# Reshaping a minibinder for polynucleotide kinase

The target is polynucleotide kinase from Enterobacterales.

Target sequence: MQPLVICTIDGVLSDNTNRFHLMKEGSIIEYNERHERDEAIIASIRMLKGFQRTGCDILIVDDRPAEYMEQTESWLKEYGVFFDYLYLPSPKQSGRSFKMKAVKEHLNENGGQIIAVLCTERQDEHDFRNHPHRPTVYTVSRGAM

Starting binder: NEEIKALRIKLNQELKALERELREAGKLNEHVFNELKRKYMEEFRERAKAAKSEEEIREIYEEVAGEAREVILEAARAQ

Computed backbone of the complex, before any changes:
């Protein structure tokens, strides 16, 4: 049994608040392209590093399109986020259920026990709180600006 | 299938143990180790998926695990 921590990116490791208007306007391409300018959320990153250093596998999963995989990896490395797995959706995989499907497939192939989840979206919080592994769910909330 | 899963779990455990050993010895470069571990975990997955028998999967495991250990230890020594 290998302890596993799940962590999403937007709003958890990276501050995407200055991009929210692009989502509302339907400017999804520009929204995604601006991710490299996000500030890091240092408290979340320090928490994740603590889990990593105590022997947990780190699984990062997000709805950001897989075409941004290299830029995402570079951003994570720049801020010292070490991870064992990174899952981003291809166009075929895109959708509201991607994160839970990716985690399910990961567990089927690799095993593991989810002990903690760092997330921000209400659907993710709900889904992980109901997961059979009973992880502790840490929901990141940033004040409204 | 099940043999690939079992050996993938075993490889991950061995590499985590190596990480712990290097950290305790003060020889761990976390960036380098993290990149190498992901590389060899992926190499095992890709080669094992293409294998035609469980014997071939076990041979691939031994090759990948041995190479990963050698490369990681050499990188640690170079630090």
């Amino acid at each position: 049994m290998q302890p596993l921590v799940i962590c999403t990116i937007d709003g958890v490791l990276s501050d995407n608040t200055n991009r929210f208007h692009l989502m509302k306007e339907g400017s999804i391409i520009e929204y995604n392209e601006r991710h490299e300018r996000d500030e890091a959320i240092i408290a979340s990153i320090r928490m994740l590093k603590g889990f990593q250093r105590t022997g947990c596998d780190i699984l990062i999963v997000d709805d950001r399109p897989a075409e941004y995989m290299e830029q995402t990896e570079s951003w994570l490395k720049e801020y010292g986020v070490f991870f064992d797995y990174l899952y981003l959706p291809s166009p075929k995989q895109s959708g509201r259920s991607f994160k839970m499907k990716a985690v399910k497939e990961h567990l089927n192939e690799n095993g593991g026990q989810i002990i903690a989840v760092l997330c921000t979206e209400r659907q993710d919080e709900h889904d992980f709180r109901n997961h059979p592994h009973r992880p502790t769910v840490y929901t990141v909330s940033r004040g409204a600006m | 299938n099940e043999e690939i899963k079992a050996l993938r779990i075993k490889l991950n455990q061995e590499l985590k143990a190596l990480e712990r050993e290097l950290r305790e010895a003060g020889k761990l470069n976390e960036h380098v180790f993290n990149e190498l571990k992901r590389k060899y975990m992926e190499e095992f997955r890709e080669r094992a998926k293409a294998a035609k028998s469980e014997e071939e999967i076990r041979e691939i495991y031994e090759e990948v695990a041995g190479e990963a250990r050698e490369v990681i230890l050499e990188a640690a020594r170079a630090q």

Every complex described here is a computed model, and every binding outcome is a prediction rather than a measurement.

## The first helix and its neighbor

Q: Binder Lys16 forms salt bridges with target Asp57 and Asp84 and hydrogen-bonds to the Cys56 backbone. Binder Asn34 rests against target Phe82 and bonds to the Phe83 backbone. Is binding gained or reduced with K16L and N34D?

A: Sharply reduced, the prediction says, and the mutant has no reliable placement on the target. Removing a positive charge and adding a negative one probably suits this acidic patch poorly.

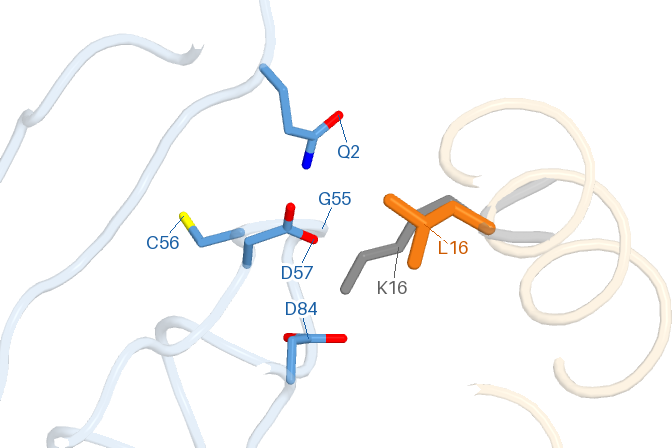
K16L overlaid on the earlier complex, with the old side chain in gray, the new one in orange, and target residues including Cys56, Asp57 and Asp84 in blue. Dashes in these pictures mark polar contacts in a single prediction; only those that persist from model to model count as bonds in the text.

Q: Binder Ile9 sits against target Asn110, while binder Met41 grazes target Tyr85. Do I9V and M41E leave affinity intact?

A: No, predicted affinity drops steeply, and no convincing complex forms. Valine may be too short to reach Asn110, and glutamate puts a charge where a nonpolar side chain was. Either could be responsible.

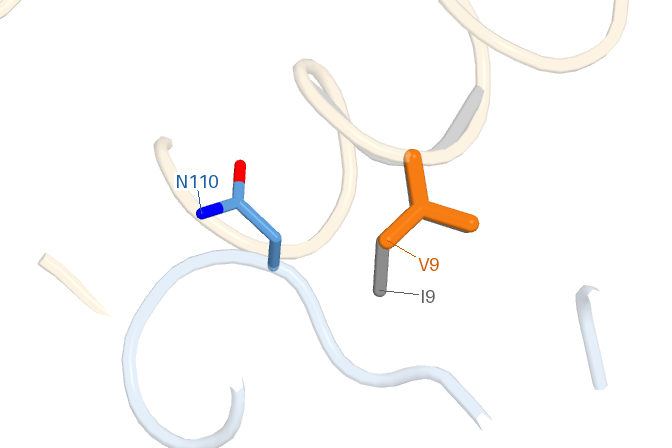
I9V overlaid on the earlier complex, beside target Asn110.

Q: Binder Glu35 pairs with target Lys77. Binder Arg38 lies against target Phe83 and Asp84 and hydrogen-bonds to the Phe83 backbone. What's the likely effect of E35D with R38H?

A: Likely a large gain in predicted binding, and both replacements enter the running best. The shorter side chains keep the same partners. Nearby, binder Glu30 gains a salt bridge to target Lys49, while binder Asn34 loses its backbone bond. These exchanges don't readily explain so large a gain.

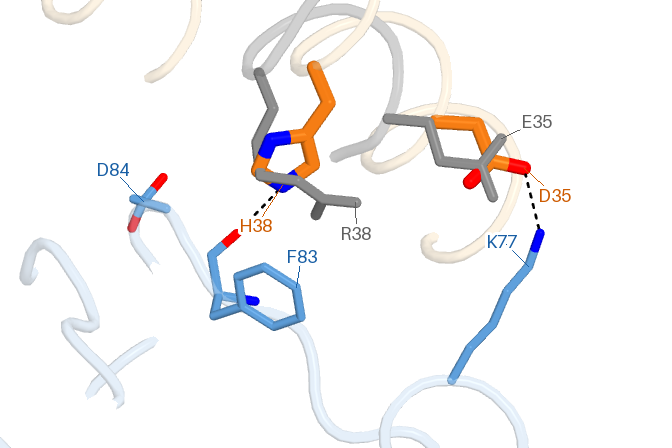
R38H and E35D with target Lys77, Phe83 and Asp84.

Q: Binder Ile9 still leans on target Asn110. Is binding gained or reduced with I9L alone?

A: Greatly reduced in the model. Leucine only brushes Asn110, and binder Lys16 no longer nestles against target Asp84. Leucine and isoleucine are the same size but branch at different carbons, so shape appears to matter here.

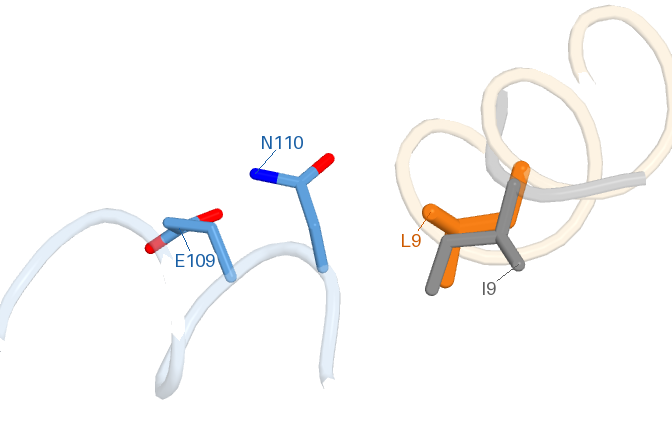
I9L beside target Glu109 and Asn110.

## Around the target's Asp57 and Asp84

Q: Binder Lys16 bridges target Asp57 and Asp84, while binder Arg23 lies against the similarly charged target Arg53. Do K16E and R23L leave affinity intact?

A: No, computed affinity falls a long way, and the binder's position becomes uncertain. Glutamate facing two aspartates probably turns attraction into repulsion, outweighing any relief from removing Arg23.

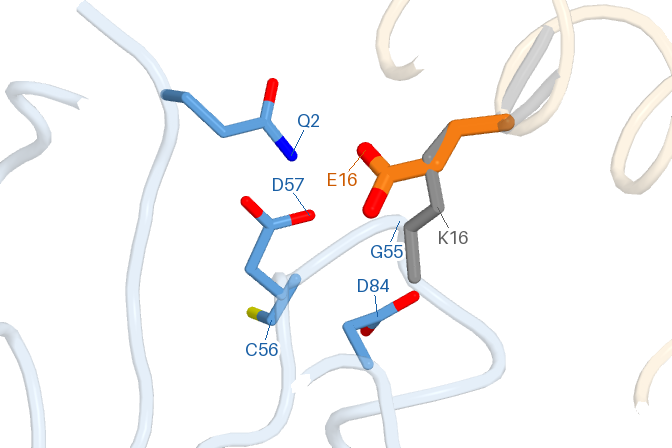
K16E overlaid on the earlier complex, near target Cys56, Asp57 and Asp84.

Q: Binder Asn12 hydrogen-bonds to target Asp57, and binder Arg20 just reaches target Gly55. What's the likely effect of N12H with R20Q?

A: A gain in binding is predicted, and both replacements carry forward. His12 keeps the hydrogen bond and fits against target Asp57, Asp84 and Tyr85, while Gln20 skims target Arg53. Binder Lys37 also gains a bond to the target's Phe83 backbone. The ring's broader contact is a plausible cause, though Gln20 may contribute.

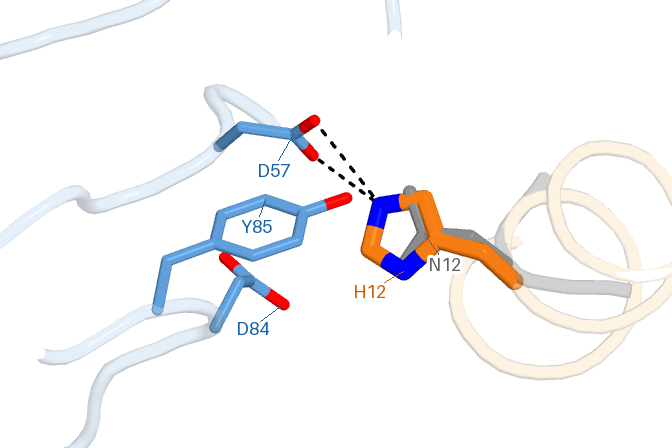
N12H among target Asp57, Asp84 and Tyr85.

Q: Binder His12 now touches those three target residues, and binder Asp35 pairs with target Lys77. Is binding gained or reduced with H12Q and D35E?

A: Predicted binding is heavily reduced, with no dependable docking arrangement. Glutamine can hydrogen-bond but may fit less well than a flat ring. Restoring the longer acid at position 35 could also carry a cost.

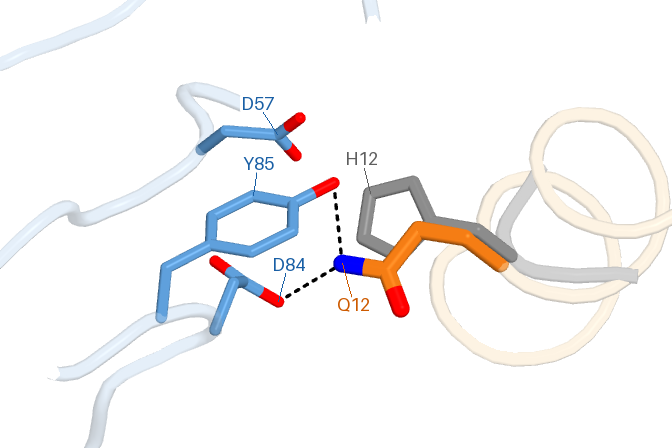
H12Q with target Asp57, Asp84 and Tyr85.

## The target helix at Asn108 to Asn110

Q: Binder Arg8 forms a salt bridge with target Glu109 and hydrogen-bonds to its backbone and to Asn110, which binder Ile9 also touches. Do R8H and I9Y leave affinity intact?

A: No, modeled affinity drops sharply. His8 has no lasting contact, and Tyr9 only glances off target Gln2 and Asn110. Histidine probably lacks arginine's reach and charge, while tyrosine may be too bulky for isoleucine's place.

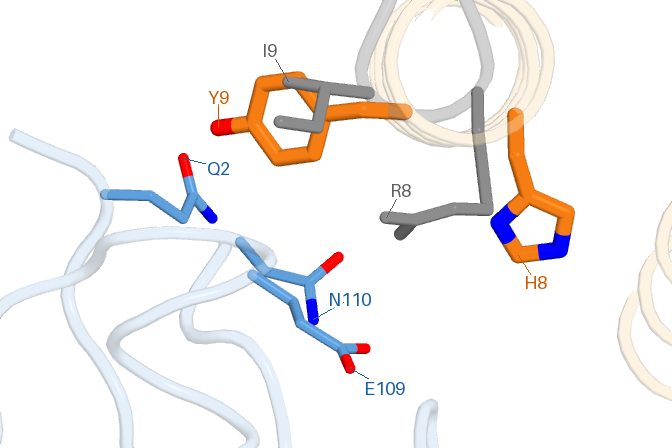
I9Y and R8H near target Gln2, Glu109 and Asn110.

Q: Binder Lys5 bonds to the target's Asn108 backbone and lies along Glu109. Binder His12 meets target Asp57, Asp84 and Tyr85. What's the likely effect of K5R with H12D?

A: Likely a severe loss in computed binding. The mutant finds no trustworthy fit, plausibly because Asp12 brings a negative charge to two target aspartates while giving up the ring.

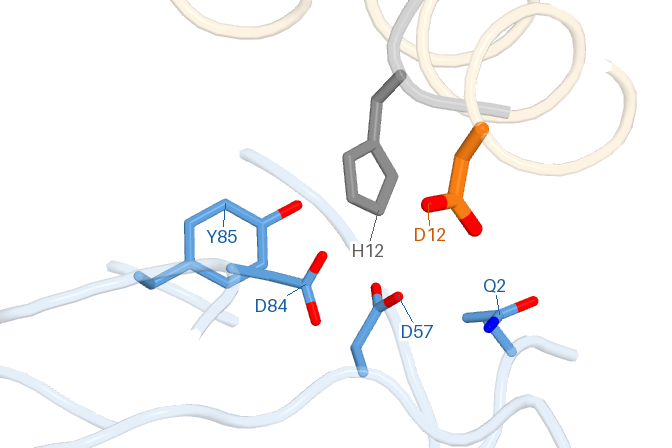
H12D with target Gln2, Asp57, Asp84 and Tyr85.

Q: Binder Lys5 and Arg8 together hold the target from Asn108 to Asn110. Is binding gained or reduced with K5R and R8A?

A: Reduced, by prediction. Arg5 still touches target Glu109 but lacks the Asn108 backbone bond, and Ala8 makes no consistent contact. The missing polar links probably explain the loss. K5R also appears in the previous mutant, so this milder result points toward H12D as the main problem there.

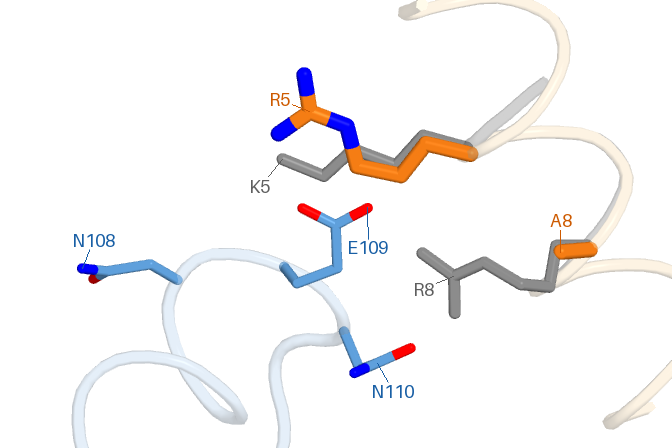
K5R and R8A facing target Asn108, Glu109 and Asn110.

Q: Binder Arg8 engages target Glu109 and Asn110. Binder Lys37 pairs with target Asp84 and bonds to the Phe83 backbone. Do R8M and K37P leave affinity intact?

A: No, expected affinity plunges, and the model cannot place the binder with confidence. Neither new side chain can form the old salt bridges, and proline may also distort the binder's second helix.

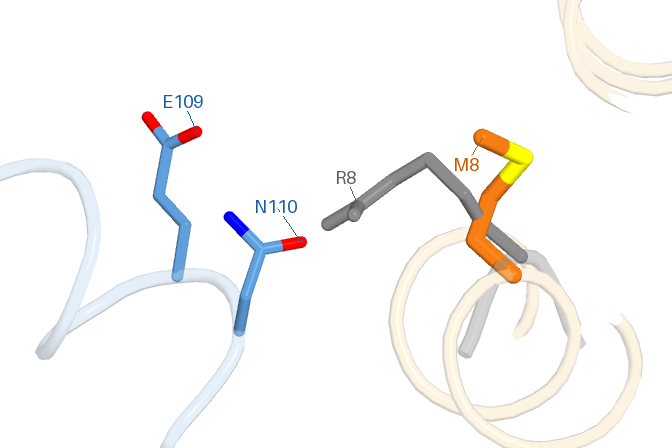
R8M beside target Glu109 and Asn110.

Q: Binder Lys5 contacts target Asn108 and Glu109, while binder Glu30 rests on target Phe82. What's the likely effect of K5E with E30Q?

A: A large loss in binding is predicted, without a well-defined complex. Repulsion between Glu5 and target Glu109 is a reasonable suspect, although the effect of E30Q cannot be separated out.

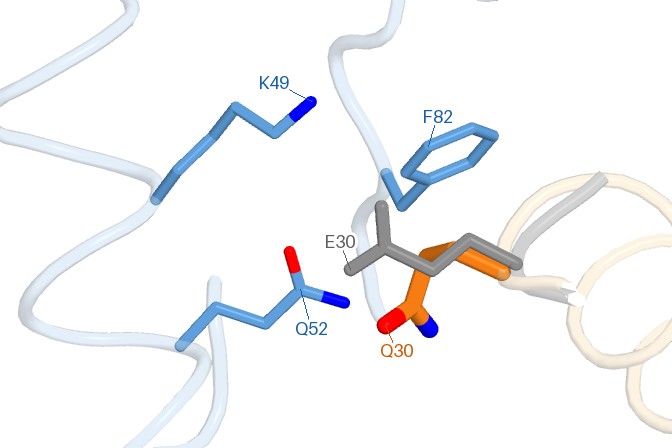
E30Q overlaid on the earlier complex, near target Lys49, Gln52 and Phe82.

## The target's Phe82 loop and nearby helices

Q: In the running best, binder Asn34 touches only target Phe82. Is binding gained or reduced with N34Y?

A: Gained, according to the model, and Tyr34 joins the running best. It lies against target Gln52, Phe82 and Phe83 and hydrogen-bonds to Gln52. An aromatic ring with a polar tip seems well suited to this mixed surface. Binder Gln20 also gains a bond to the target's Arg53 backbone, though some links disappear, including binder Lys16's salt bridge to target Asp57.

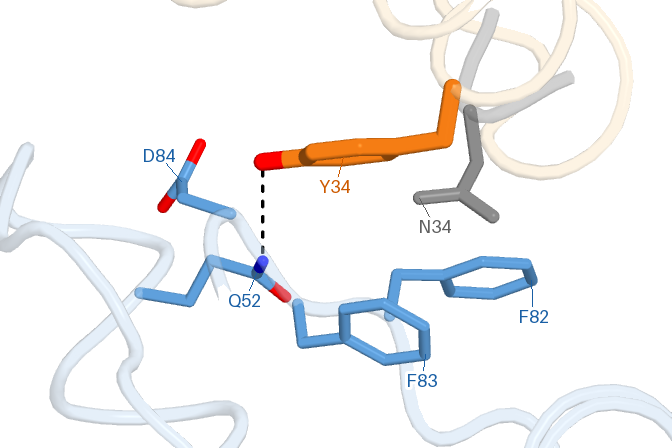
N34Y with target Gln52, Phe82, Phe83 and Asp84.

Q: Binder Arg23 sits against target Arg53, and binder Glu30 pairs with target Lys49 while touching Phe82. Do R23Q and E30P leave affinity intact?

A: Yes, predicted affinity is about the same, so the running best stands. Gln23 bonds to the target's Arg53 backbone, while Pro30 keeps the Phe82 contact without the salt bridge. Relief from like charges may offset the lost pairing, or both may matter little.

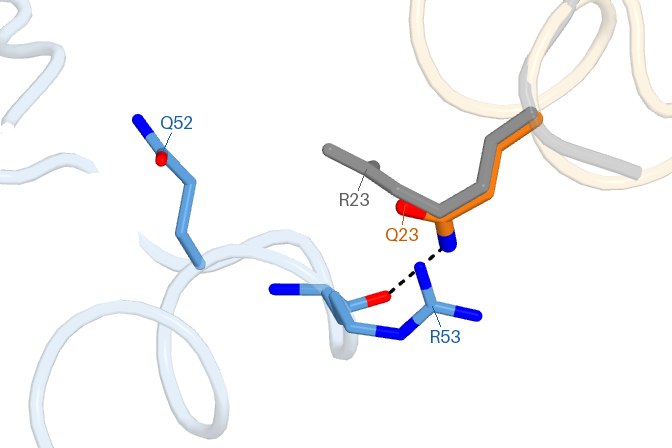
R23Q beside target Gln52 and Arg53.

Q: Binder Arg23 still neighbors target Arg53, and binder Asp35 forms a salt bridge with target Lys77. What's the likely effect of R23M with D35W?

A: Likely a large loss in modeled binding. Met23 stays against Arg53, but Trp35 finds no stable partner. Binder His31 loses its hold on target Lys77, and binder Tyr34 loses its bond to target Gln52. Tryptophan's bulk may unsettle these neighbors, though Met23 could share the blame.

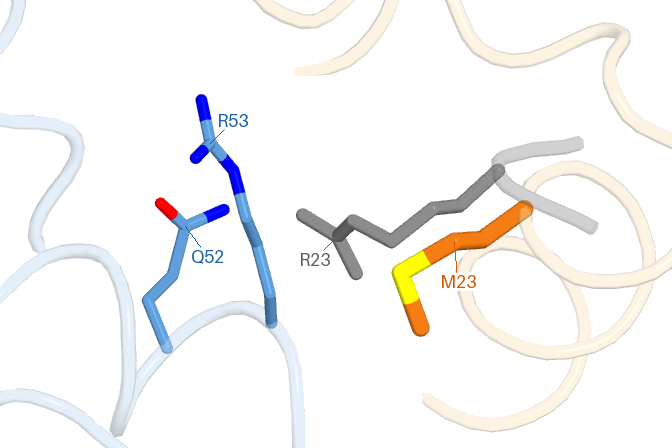
R23M beside target Gln52 and Arg53.

Q: Binder Asp35 pairs with target Lys77. Is binding gained or reduced with D35A alone?

A: Neither; predicted binding is essentially unchanged, and the running best keeps Asp35. Alanine makes no regular target contact, so the salt bridge appears dispensable. That suggests the previous mutant suffers from something beyond the missing charge.

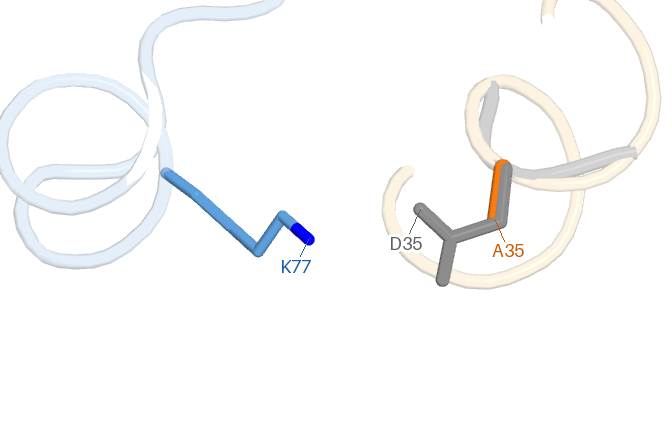
D35A near target Lys77.

Q: Binder Glu30 meets target Lys49 and Phe82. Binder His38 lies against target Phe83 and Asp84 and bonds to the Phe83 backbone. Do E30D and H38M leave affinity intact?

A: No, computed affinity drops. Asp30 retains only the Phe82 contact and Met38 only the Asp84 contact, while binder Tyr34 loses touch with target Gln52. Aspartate may be too short to reach Lys49, and methionine's side chain cannot donate a hydrogen bond. Since the Pro30 mutant copes without that salt bridge, H38M is the likelier cause.

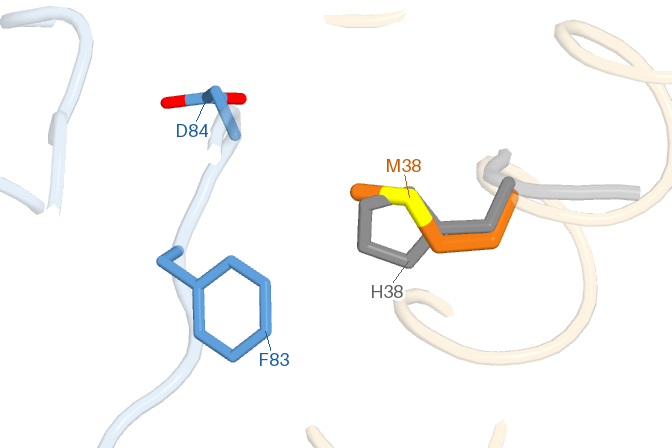
H38M beside target Phe83 and Asp84.

## The whole interface

The best design carries N12H, R20Q, N34Y, E35D and R38H, and is predicted to bind far better than the starting binder.

Final binder: NEEIKALRIKLHQELKALEQELREAGKLNEHVFYDLKHKYMEEFRERAKAAKSEEEIREIYEEVAGEAREVILEAARAQ

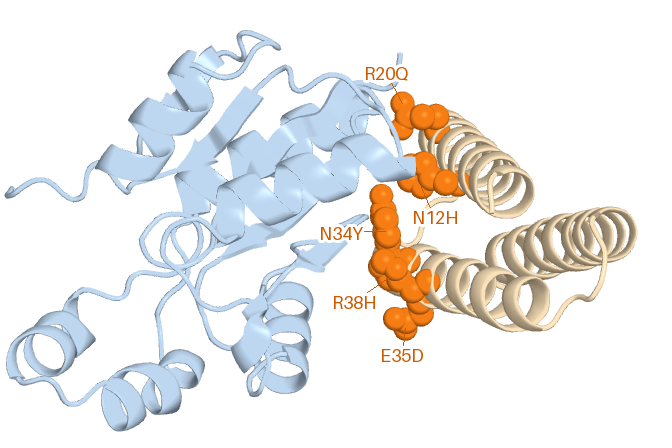
The final complex, with the target in pale blue, the binder in pale orange, and side chains that differ from the start as orange spheres.

On the binder's first helix, the predictions favor histidine at 12 and a positive lysine at 16, facing the target's Asp57 and Asp84. They also favor long, positive hydrogen-bond donors, Lys5 and Arg8, along target Asn108 to Asn110, with isoleucine's particular shape at 9.

On the second helix, they favor tyrosine at 34 against target Gln52, Phe82 and Phe83, and histidine at 38 bonding to the Phe83 backbone, with binder Lys37 pairing with target Asp84. The evidence is most direct at positions 9 and 34, where single replacements change the outcome. The other preferences are inferred from paired replacements.

Binder positions 23, 30 and 35 allow some freedom, accepting Gln23 with Pro30, or Ala35. The models argue against acids at 5, 12 and 16, where they face target acids, and against removing the arginine at 8. They also suggest caution with bulky rings at 9 or 35 and proline at 37.